# Design review: a minibinder against a RidA family protein

The target was a RidA family protein from Pseudomonadota, possibly a single domain of it. All structures and binding effects described here were computed, and none was measured.

Target sequence: MTIERIRVKTRSSPVLRHNDTVYLTGQIGEGATVTEQTKSCLARIDALLAEVGTDKRHLLQATIWLADMGDYDAVNEVWDAWVPEGCAPVRSCGEVSVLDPNSRVEIIIIAAMPAA

Starting binder: SEDAFDEFIDYVVKNGPYAFDVKDKNGEPLLAYARILVEMIEKFASGEMTIEEAAEEVVKRTEEEAAK

Folding the sequences together gives this model.
């Protein structure tokens, strides 16, 4: 049983691997629009997953926090284009009141390592 | 560094490589994009490339991989 922490910070680990499971801290993105922020967020997720040797074909769970549910369709447009066919994770999407003031979206990913 | 990681990602998203939607020849999302992104982040962070050079290289290599 092995826990590997990658890019460790004072209060959090952006990436943690426990055995064959990878956990990402919640990712936010930059941008003037929720579409731009979602693209930024997913690009960060892509890079973090690739860094540990996995990818978005191995998603297990996604939690999406929105500042406003009115952004649901715009976020889904980006998300649906990003997720590979047949590889959608279990997913929950909801509105939260404690996002960073400028953030419209935050995405929390759990993924698997590829089979050995 | 972490600052270089965030800076590069924001640059790429804002300035127009839409490679997230690029498909391979089989119609599947191009998984190589994420690997290319990580490599160019490292070259930018080390100073080997400017942000503009690294971002242009992401586009170029993504197009090359998509054509295979």
């Amino acid at each position: 049983m092995t826990i590997e922490r990658i890019r460790v910070k004072t209060r959090s680990s952006p990436v943690l691997r426990h055995n064959d499971t990878v956990y990402l801290t919640g990712q936010i993105g930059e941008g003037a629009t929720v579409t731009e922020q979602t693209k930024s967020c997913l690009a960060r997720i892509d890079a973090l997953l690739a860094e540990v040797g996995t990818d978005k074909r191995h998603l297990l769970q996604a939690t999406i926090w929105l500042a406003d549910m009115g952004d649901y369709d715009a976020v889904n447009e980006v998300w649906d284009a990003w997720v590979p066919e047949g590889c959608a994770p279990v997913r929950s999407c909801g509105e939260v009141s404690v996002l960073d003031p400028n953030s419209r979206v935050e995405i929390i990913i759990i993924a698997a390592m590829p089979a050995a | 560094s972490e600052d270089a990681f965030d800076e590069f990602i924001d640059y790429v998203v804002k300035n127009g490589p839409y490679a997230f939607d690029v498909k391979d020849k089989n119609g599947e999302p191009l998984l190589a994009y994420a690997r290319i992104l990580v490599e160019m982040i490292e070259k930018f962070a080390s100073g080997e490339m400017t942000i503009e050079e690294a971002a242009e290289e992401v586009v170029k290599r993504t197009e090359e991989e998509a054509a295979k």

The 68-residue binder lay across the target helix that carries K39 through E51. From binder helix 1, F5, I9 and V13 covered that surface, while E2 and D6 formed salt bridges with target K9 and R44. Binder F20, in helix 2, met target K39 and A43. A binder loop reached target K56, R57 and P84, and helix 3 rested on target D46 and A47. Binder D10 and E28 sat near like charges, target E30 and E85.

Each step mutated the incumbent, meaning the best design so far. Mutations always refer to the binder.

## Helix 1 and the periphery

Step 1 was E2D, shortening the helix 1 glutamate that paired with target K9. Placed in the incumbent, it left predicted binding about where it was, and it was not kept. D2 bridged to target R7 instead, apparently trading one basic partner for a comparable one.

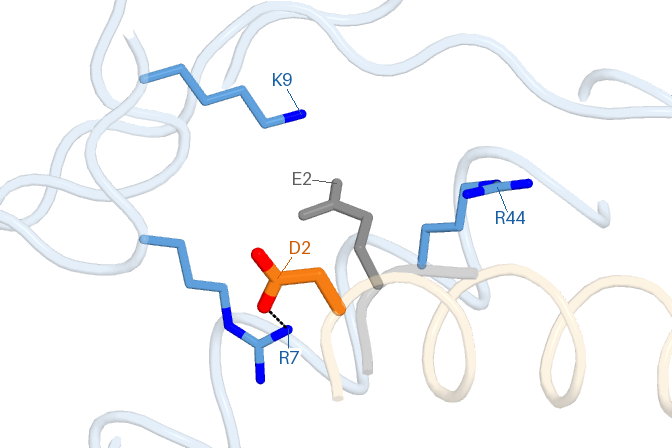
E2D beside target R7, K9 and R44, with the old side chain in gray, the new one in orange and target residues in blue. Throughout, dashed lines are the polar contacts of just the one model drawn; the text counts only contacts that most of the models share.

Step 2 tried I9K, at a helix 1 position that lay against target A43 and R44. The computed verdict was a large loss. The variant could not be placed reliably on the target. Lysine probably put a positive charge into a nonpolar contact, right next to an arginine.

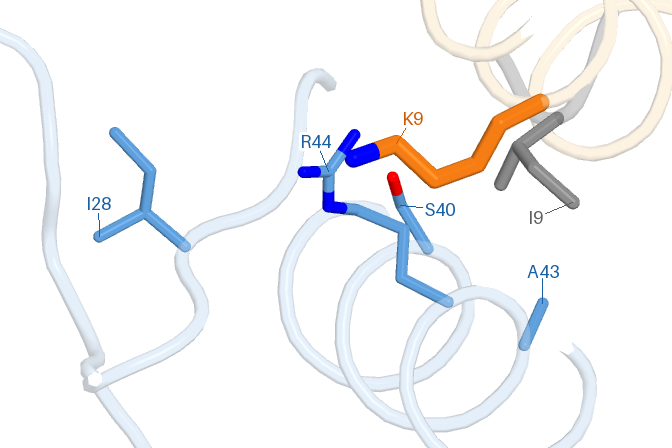
I9K, laid onto the earlier design's pose, with target S40, A43 and R44.

Step 3 made V59A in helix 4, where the valine had no consistent contact with the target. Versus the incumbent, it was predicted to bind about equally well, and it was set aside. The alanine also stayed clear of the target, and a new contact between binder Y18 and target K39 brought no evident benefit.

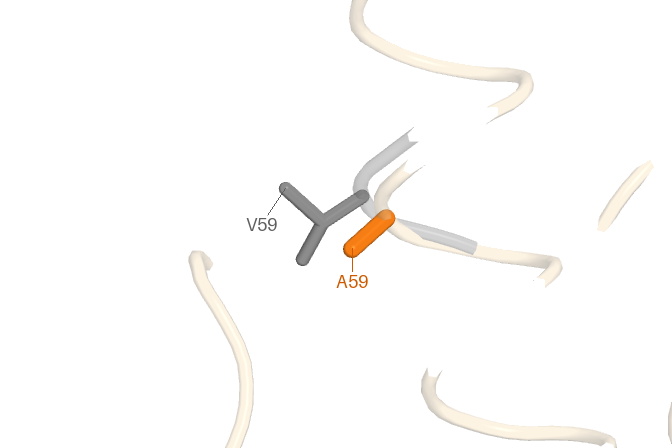
V59A, with no target residue close enough to be drawn.

## Helix 1, helix 2 and the loop

Step 4 combined E2D+D6Y+E28Q. Binder E2 and D6 had paired with target K9 and R44, and E28 in the loop had faced target E85. The combination made predicted binding stronger and became the incumbent. D2 bridged both target R7 and K9, Y6 lay against target R44, and Q28 hydrogen-bonded to target E85, including its backbone. Binder I9 also reached target A47, and F20 reached target L42.

Since E2D alone had been neutral, the other mutations were the likelier contributors, though neither was isolated. An amide can replace repulsion between two acids with hydrogen bonds, and an aromatic ring offers arginine a broad face to lie on.

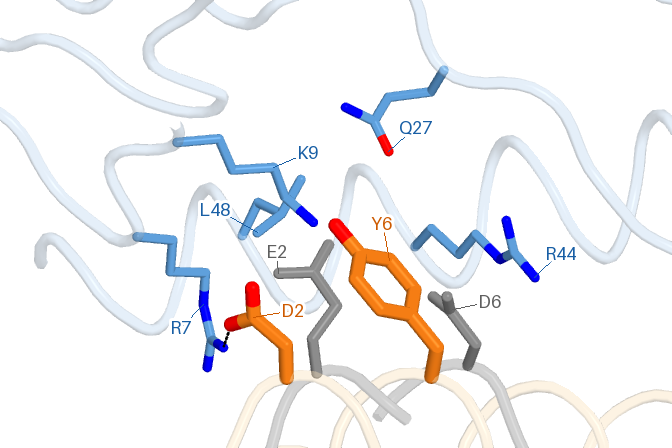
E2D and D6Y with target R7, K9, Q27, R44 and L48.

Step 5 introduced L31P, where the loop leucine touched target K56 and R57. It shifted modelled binding unfavorably. Proline kept only R57, and binder F20 lost target A43. The shorter reach or the constrained backbone may have unsettled the loop.

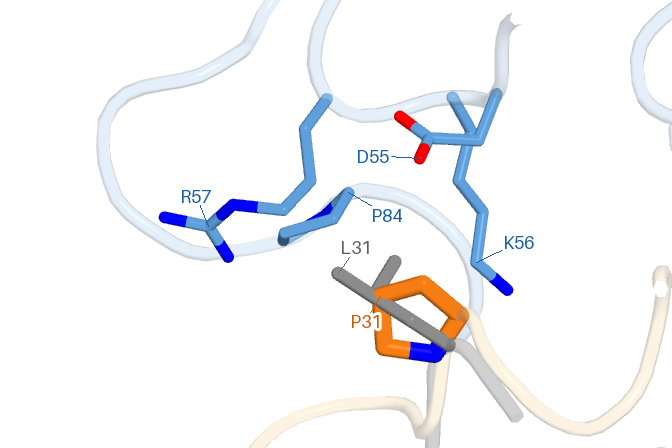
L31P with target K56, R57 and P84.

Step 6 tested D2E+F20L+R35L. D2 had bridged target R7 and K9, F20 had nestled among target K39, L42, A43 and W82, and R35 in helix 3 had grazed target A50. The prediction was a loss. E2 retained only K9, L20 retained only K39, and L35 remained marginal. Poorer filling of the F20 pocket was the most plausible cause, although the mutations were not separated.

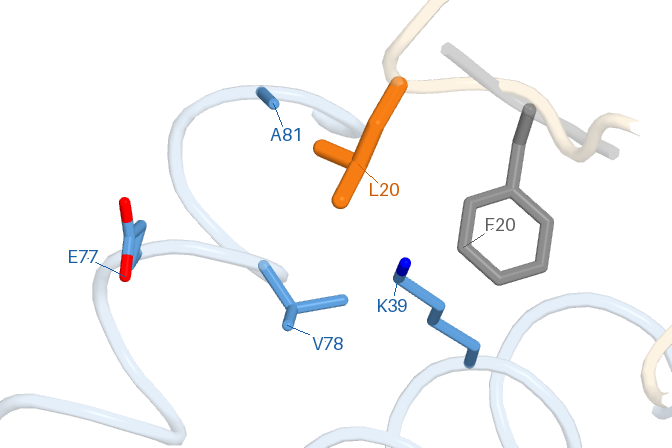
F20L, with the old binder laid onto the new pose, beside target K39, V78 and A81.

Step 7 brought together I9A+K23R+R35L. I9 had covered target A43, R44 and A47, K23 in the loop had hydrogen-bonded to the backbone of target A81, and R35 had skimmed target A50. Against the incumbent, the variant was expected to bind far worse. No dependable binding mode emerged. Together with I9K, this suggested that position 9 needs nonpolar bulk, but the other mutations could have contributed.

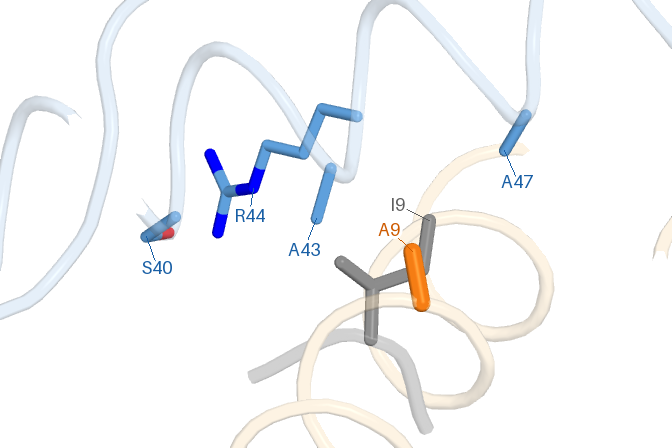
I9A with target S40, A43, R44 and A47.

## Helix 3 and the flanking contacts

Step 8 was F20Y+Q28M+V38I. F20 had occupied the pocket by target L42 and W82, Q28 had hydrogen-bonded to target E85, and V38 in helix 3 had rested on target A47. These made computed binding much weaker. Y20 hydrogen-bonded to target K39 and touched A81, but left L42, A43 and W82. M28 touched E85 without hydrogen bonds, while I38 spread to target A50 and E51. The added contacts apparently could not make up for those given up in the pocket and loop.

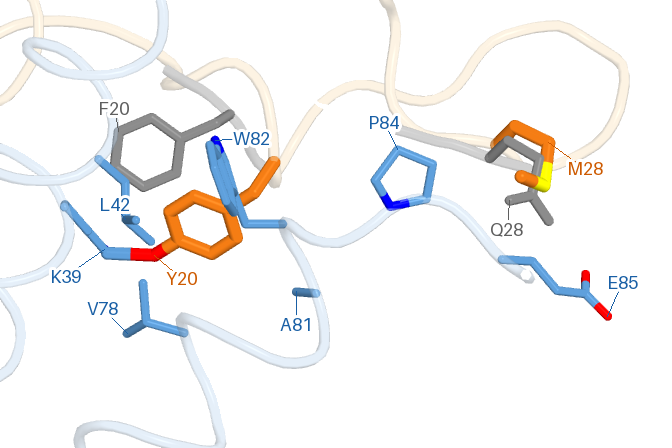
F20Y and Q28M with target K39, L42, A81, W82 and E85.

Step 9 changed helix 3 with A34V+L37V+V38E. A34 had sat against target D46, L37 had brushed target A43 and A47, and V38 had covered A47. The set moved predicted binding in the unfavorable direction. V34 still met D46, but V37 lost touch with the target and E38 only skirted target E51. Lost nonpolar coverage, a new acid near E51 and extra bulk at position 34 were all possible causes.

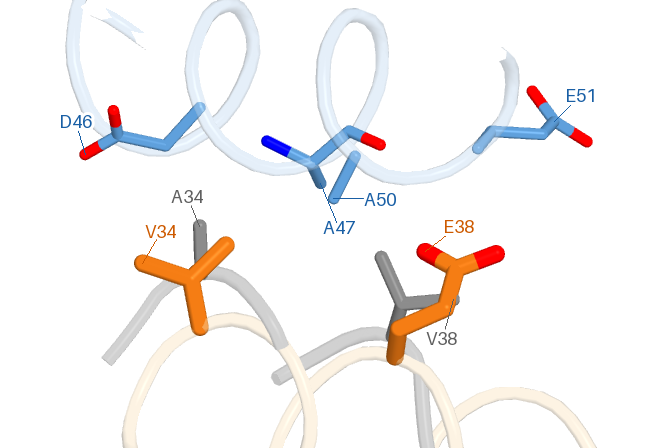
V38E and A34V with target D46, A47, A50 and E51.

Step 10 tried Y6Q, replacing the ring that lay on target R44. The model returned a loss. Glutamine still touched R44, but binder F5, I9 and F20 lost target R7, A47 and A43, respectively. The ring seemed to help seat the surrounding interface in a way that a flexible amide could not.

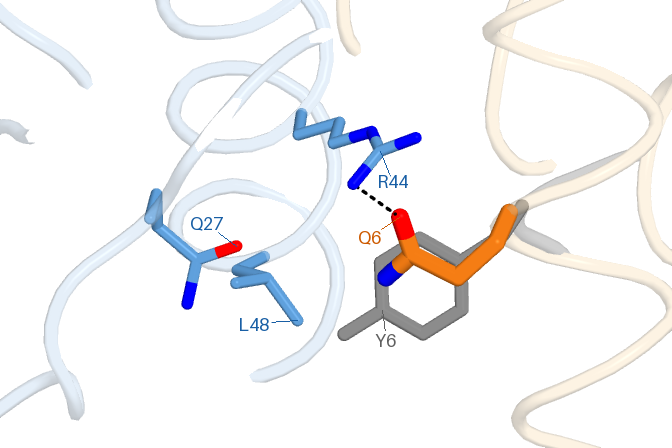
Y6Q with target Q27, R44 and L48.

Step 11 combined Y6R+A34L+V38I, at positions that had contacted target R44, D46 and A47, in that order. Versus the incumbent, it was predicted to bind far worse. The model found no convincing placement for the binder. An arginine facing R44 could have been repelled, and the larger side chains could have crowded helix 3, but no single cause could be assigned.

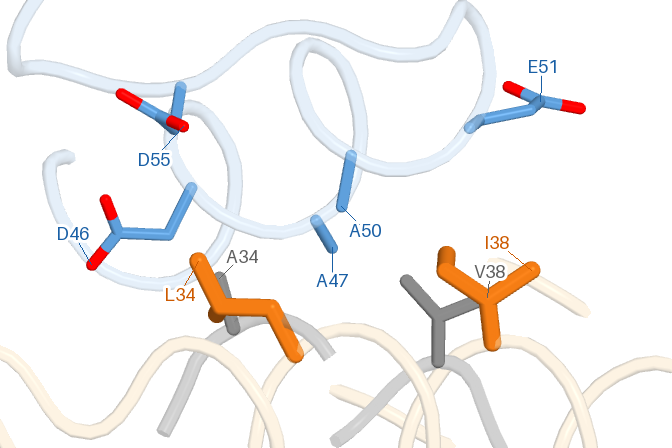
V38I and A34L with target D46, A47, A50 and E51.

## The loop and the F20 pocket

Step 12 made Q28R, exchanging the glutamine that hydrogen-bonded to target E85. This made expected binding weaker. Despite its complementary charge, arginine formed no lasting target contact, and binder F20 lost target L42 and A43. The site appeared to depend more on side-chain length and hydrogen-bond geometry than on opposite charge.

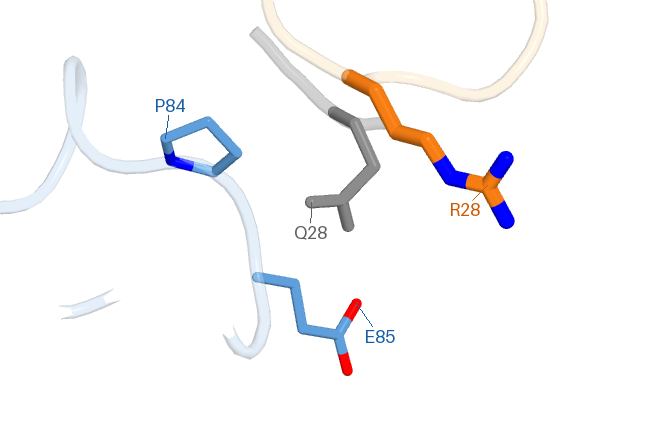
Q28R with target P84 and E85.

Step 13 tested F5M+F20I+K23L. F5 had touched target R7, A47 and L48, F20 had filled its pocket, and K23 had bonded to the backbone of target A81. The mutations shifted computed binding sharply for the worse, leaving no trustworthy complex to inspect. Two aromatic rings and a hydrogen-bond donor had gone at once, so their individual costs remained unknown.

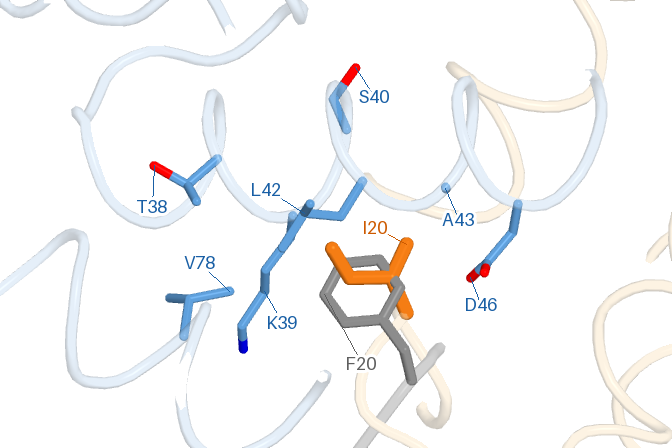
F20I, laid onto the earlier design's pose, with target K39, L42, A43 and V78.

Step 14 put Q28W in place of the glutamine bonded to target E85. The predicted verdict was a loss. Tryptophan leaned on target P84 and gave up E85, while binder F20 lost target A43. As with methionine and arginine, the hydrogen bonds disappeared, and a larger surface apparently did not replace them.

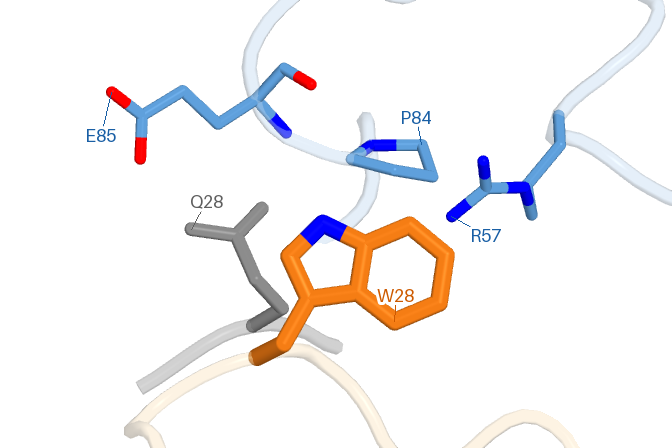
Q28W with target R57, P84 and E85.

## The helical faces and helix 2

Step 15 was A34G, removing the helix 3 methyl group that sat against target D46. Versus the incumbent, it was predicted to bind far better, and it was carried forward. G34 itself only brushed target D46, A47 and A50. However, binder Y33 gained contact with D46, and L37 settled onto target A43 and A47, while Q28 lost some packing against target E85.

Glycine usually costs helix stability, but here the methyl had probably held the two helices apart, and its removal let the neighbors close in. That reading also fitted the predicted losses with valine and leucine here, though both had come with other mutations.

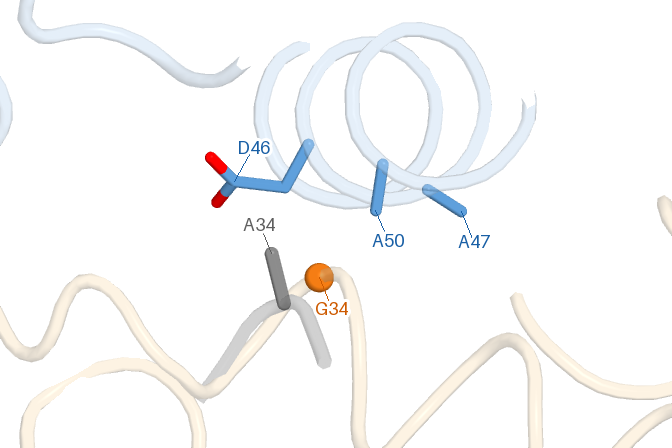
A34G with target D46, A47 and A50.

Step 16 introduced D3E+Y6D+I41R. Y6 had lain on target R44, whereas D3 in helix 1 and I41 in helix 3 had no regular target partner. The trio made modelled binding much weaker. E3 remained uninvolved, D6 scarcely reached R44, and binder F5 lost target R7. A new salt bridge from R41 to target E51 did not compensate. Losing the ring was a likely contributor, given Y6Q.

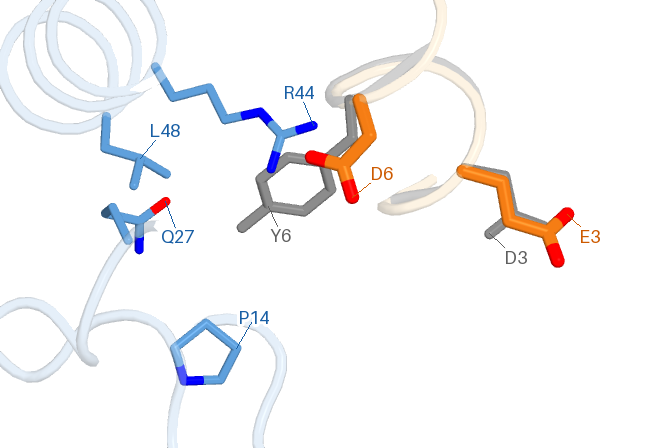
Y6D and D3E with target P14, Q27, R44 and L48.

Step 17 tried F20Y alone, where phenylalanine now touched target K39, L42, A43, V78 and W82. Placed in the incumbent, it shifted predicted binding unfavorably. Tyrosine gained target A81 but lost L42 and A43, and the salt bridge from binder D21 to K39 disappeared. The hydroxyl probably displaced the ring within a snug, largely nonpolar pocket.

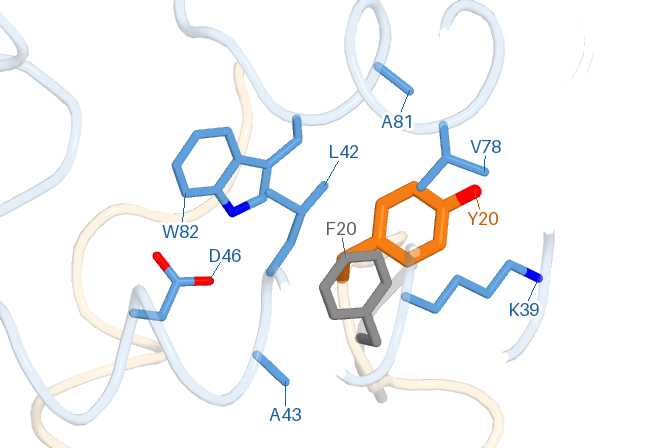
F20Y with target K39, L42, A43, V78, A81 and W82.

Step 18 combined F5V+F20W+Y33A. F5 had contacted target R7, A47 and L48, F20 had filled its pocket, and Y33 had covered target A43 and D46. The computed result was a large loss. V5 fell out of contact, W20 kept only target K39 and L42, and A33 hardly reached D46. Binder Y18 picked up A43 and a hydrogen bond to D46, but the D21 salt bridge was lost. All three substitutions reduced their own contacts, so the cost may have been shared.

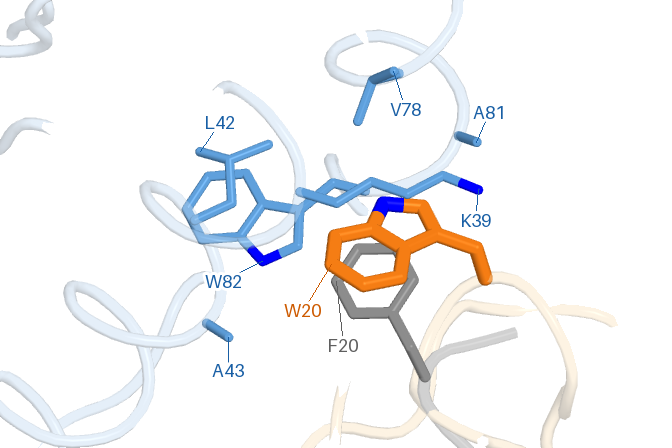
F20W, with the old binder laid onto the new pose, beside target K39, L42, A43 and W82.

## What the target wants

The best design came from step 15 and carried E2D+D6Y+E28Q+A34G. It was predicted to bind far better than the start, with a confidently modelled interface.

Final binder: SDDAFYEFIDYVVKNGPYAFDVKDKNGQPLLAYGRILVEMIEKFASGEMTIEEAAEEVVKRTEEEAAK

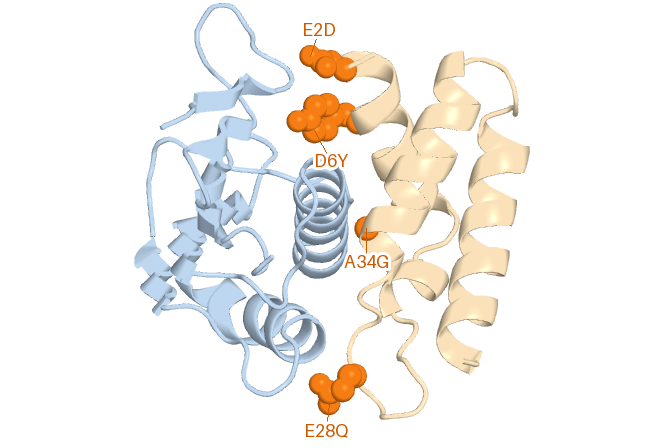
The final complex, with the target in pale blue, the binder in pale orange and side chains that differ from the start as orange spheres.

The predictions favored close nonpolar coverage of the target helix around A43 and A47, supplied by binder F5, I9, Y33, L37 and V38. They favored glycine at binder position 34, apparently to allow that close approach. Phenylalanine suited position 20, in the pocket formed by target K39, L42, A43, V78 and W82. Of these positions, only 9, 20 and 34 were tested singly.

Around that core, the models preferred tyrosine at binder position 6 against target R44, glutamine at 28 to hydrogen-bond with target E85, and leucine over proline at 31. Either acid served at position 2, near target R7 and K9. Binder D21 and K23 added polar links to target K39 and A81, though their worth was never isolated.

The predictions argued against lysine at binder position 9, a hydroxyl on the ring at 20, side-chain bulk at 34, and giving up the ring at 6 or the amide at 28. Opposite charge alone was a poor guide, and the largest computed gain came from removing a side chain so that its neighbors could, it seems, fit better.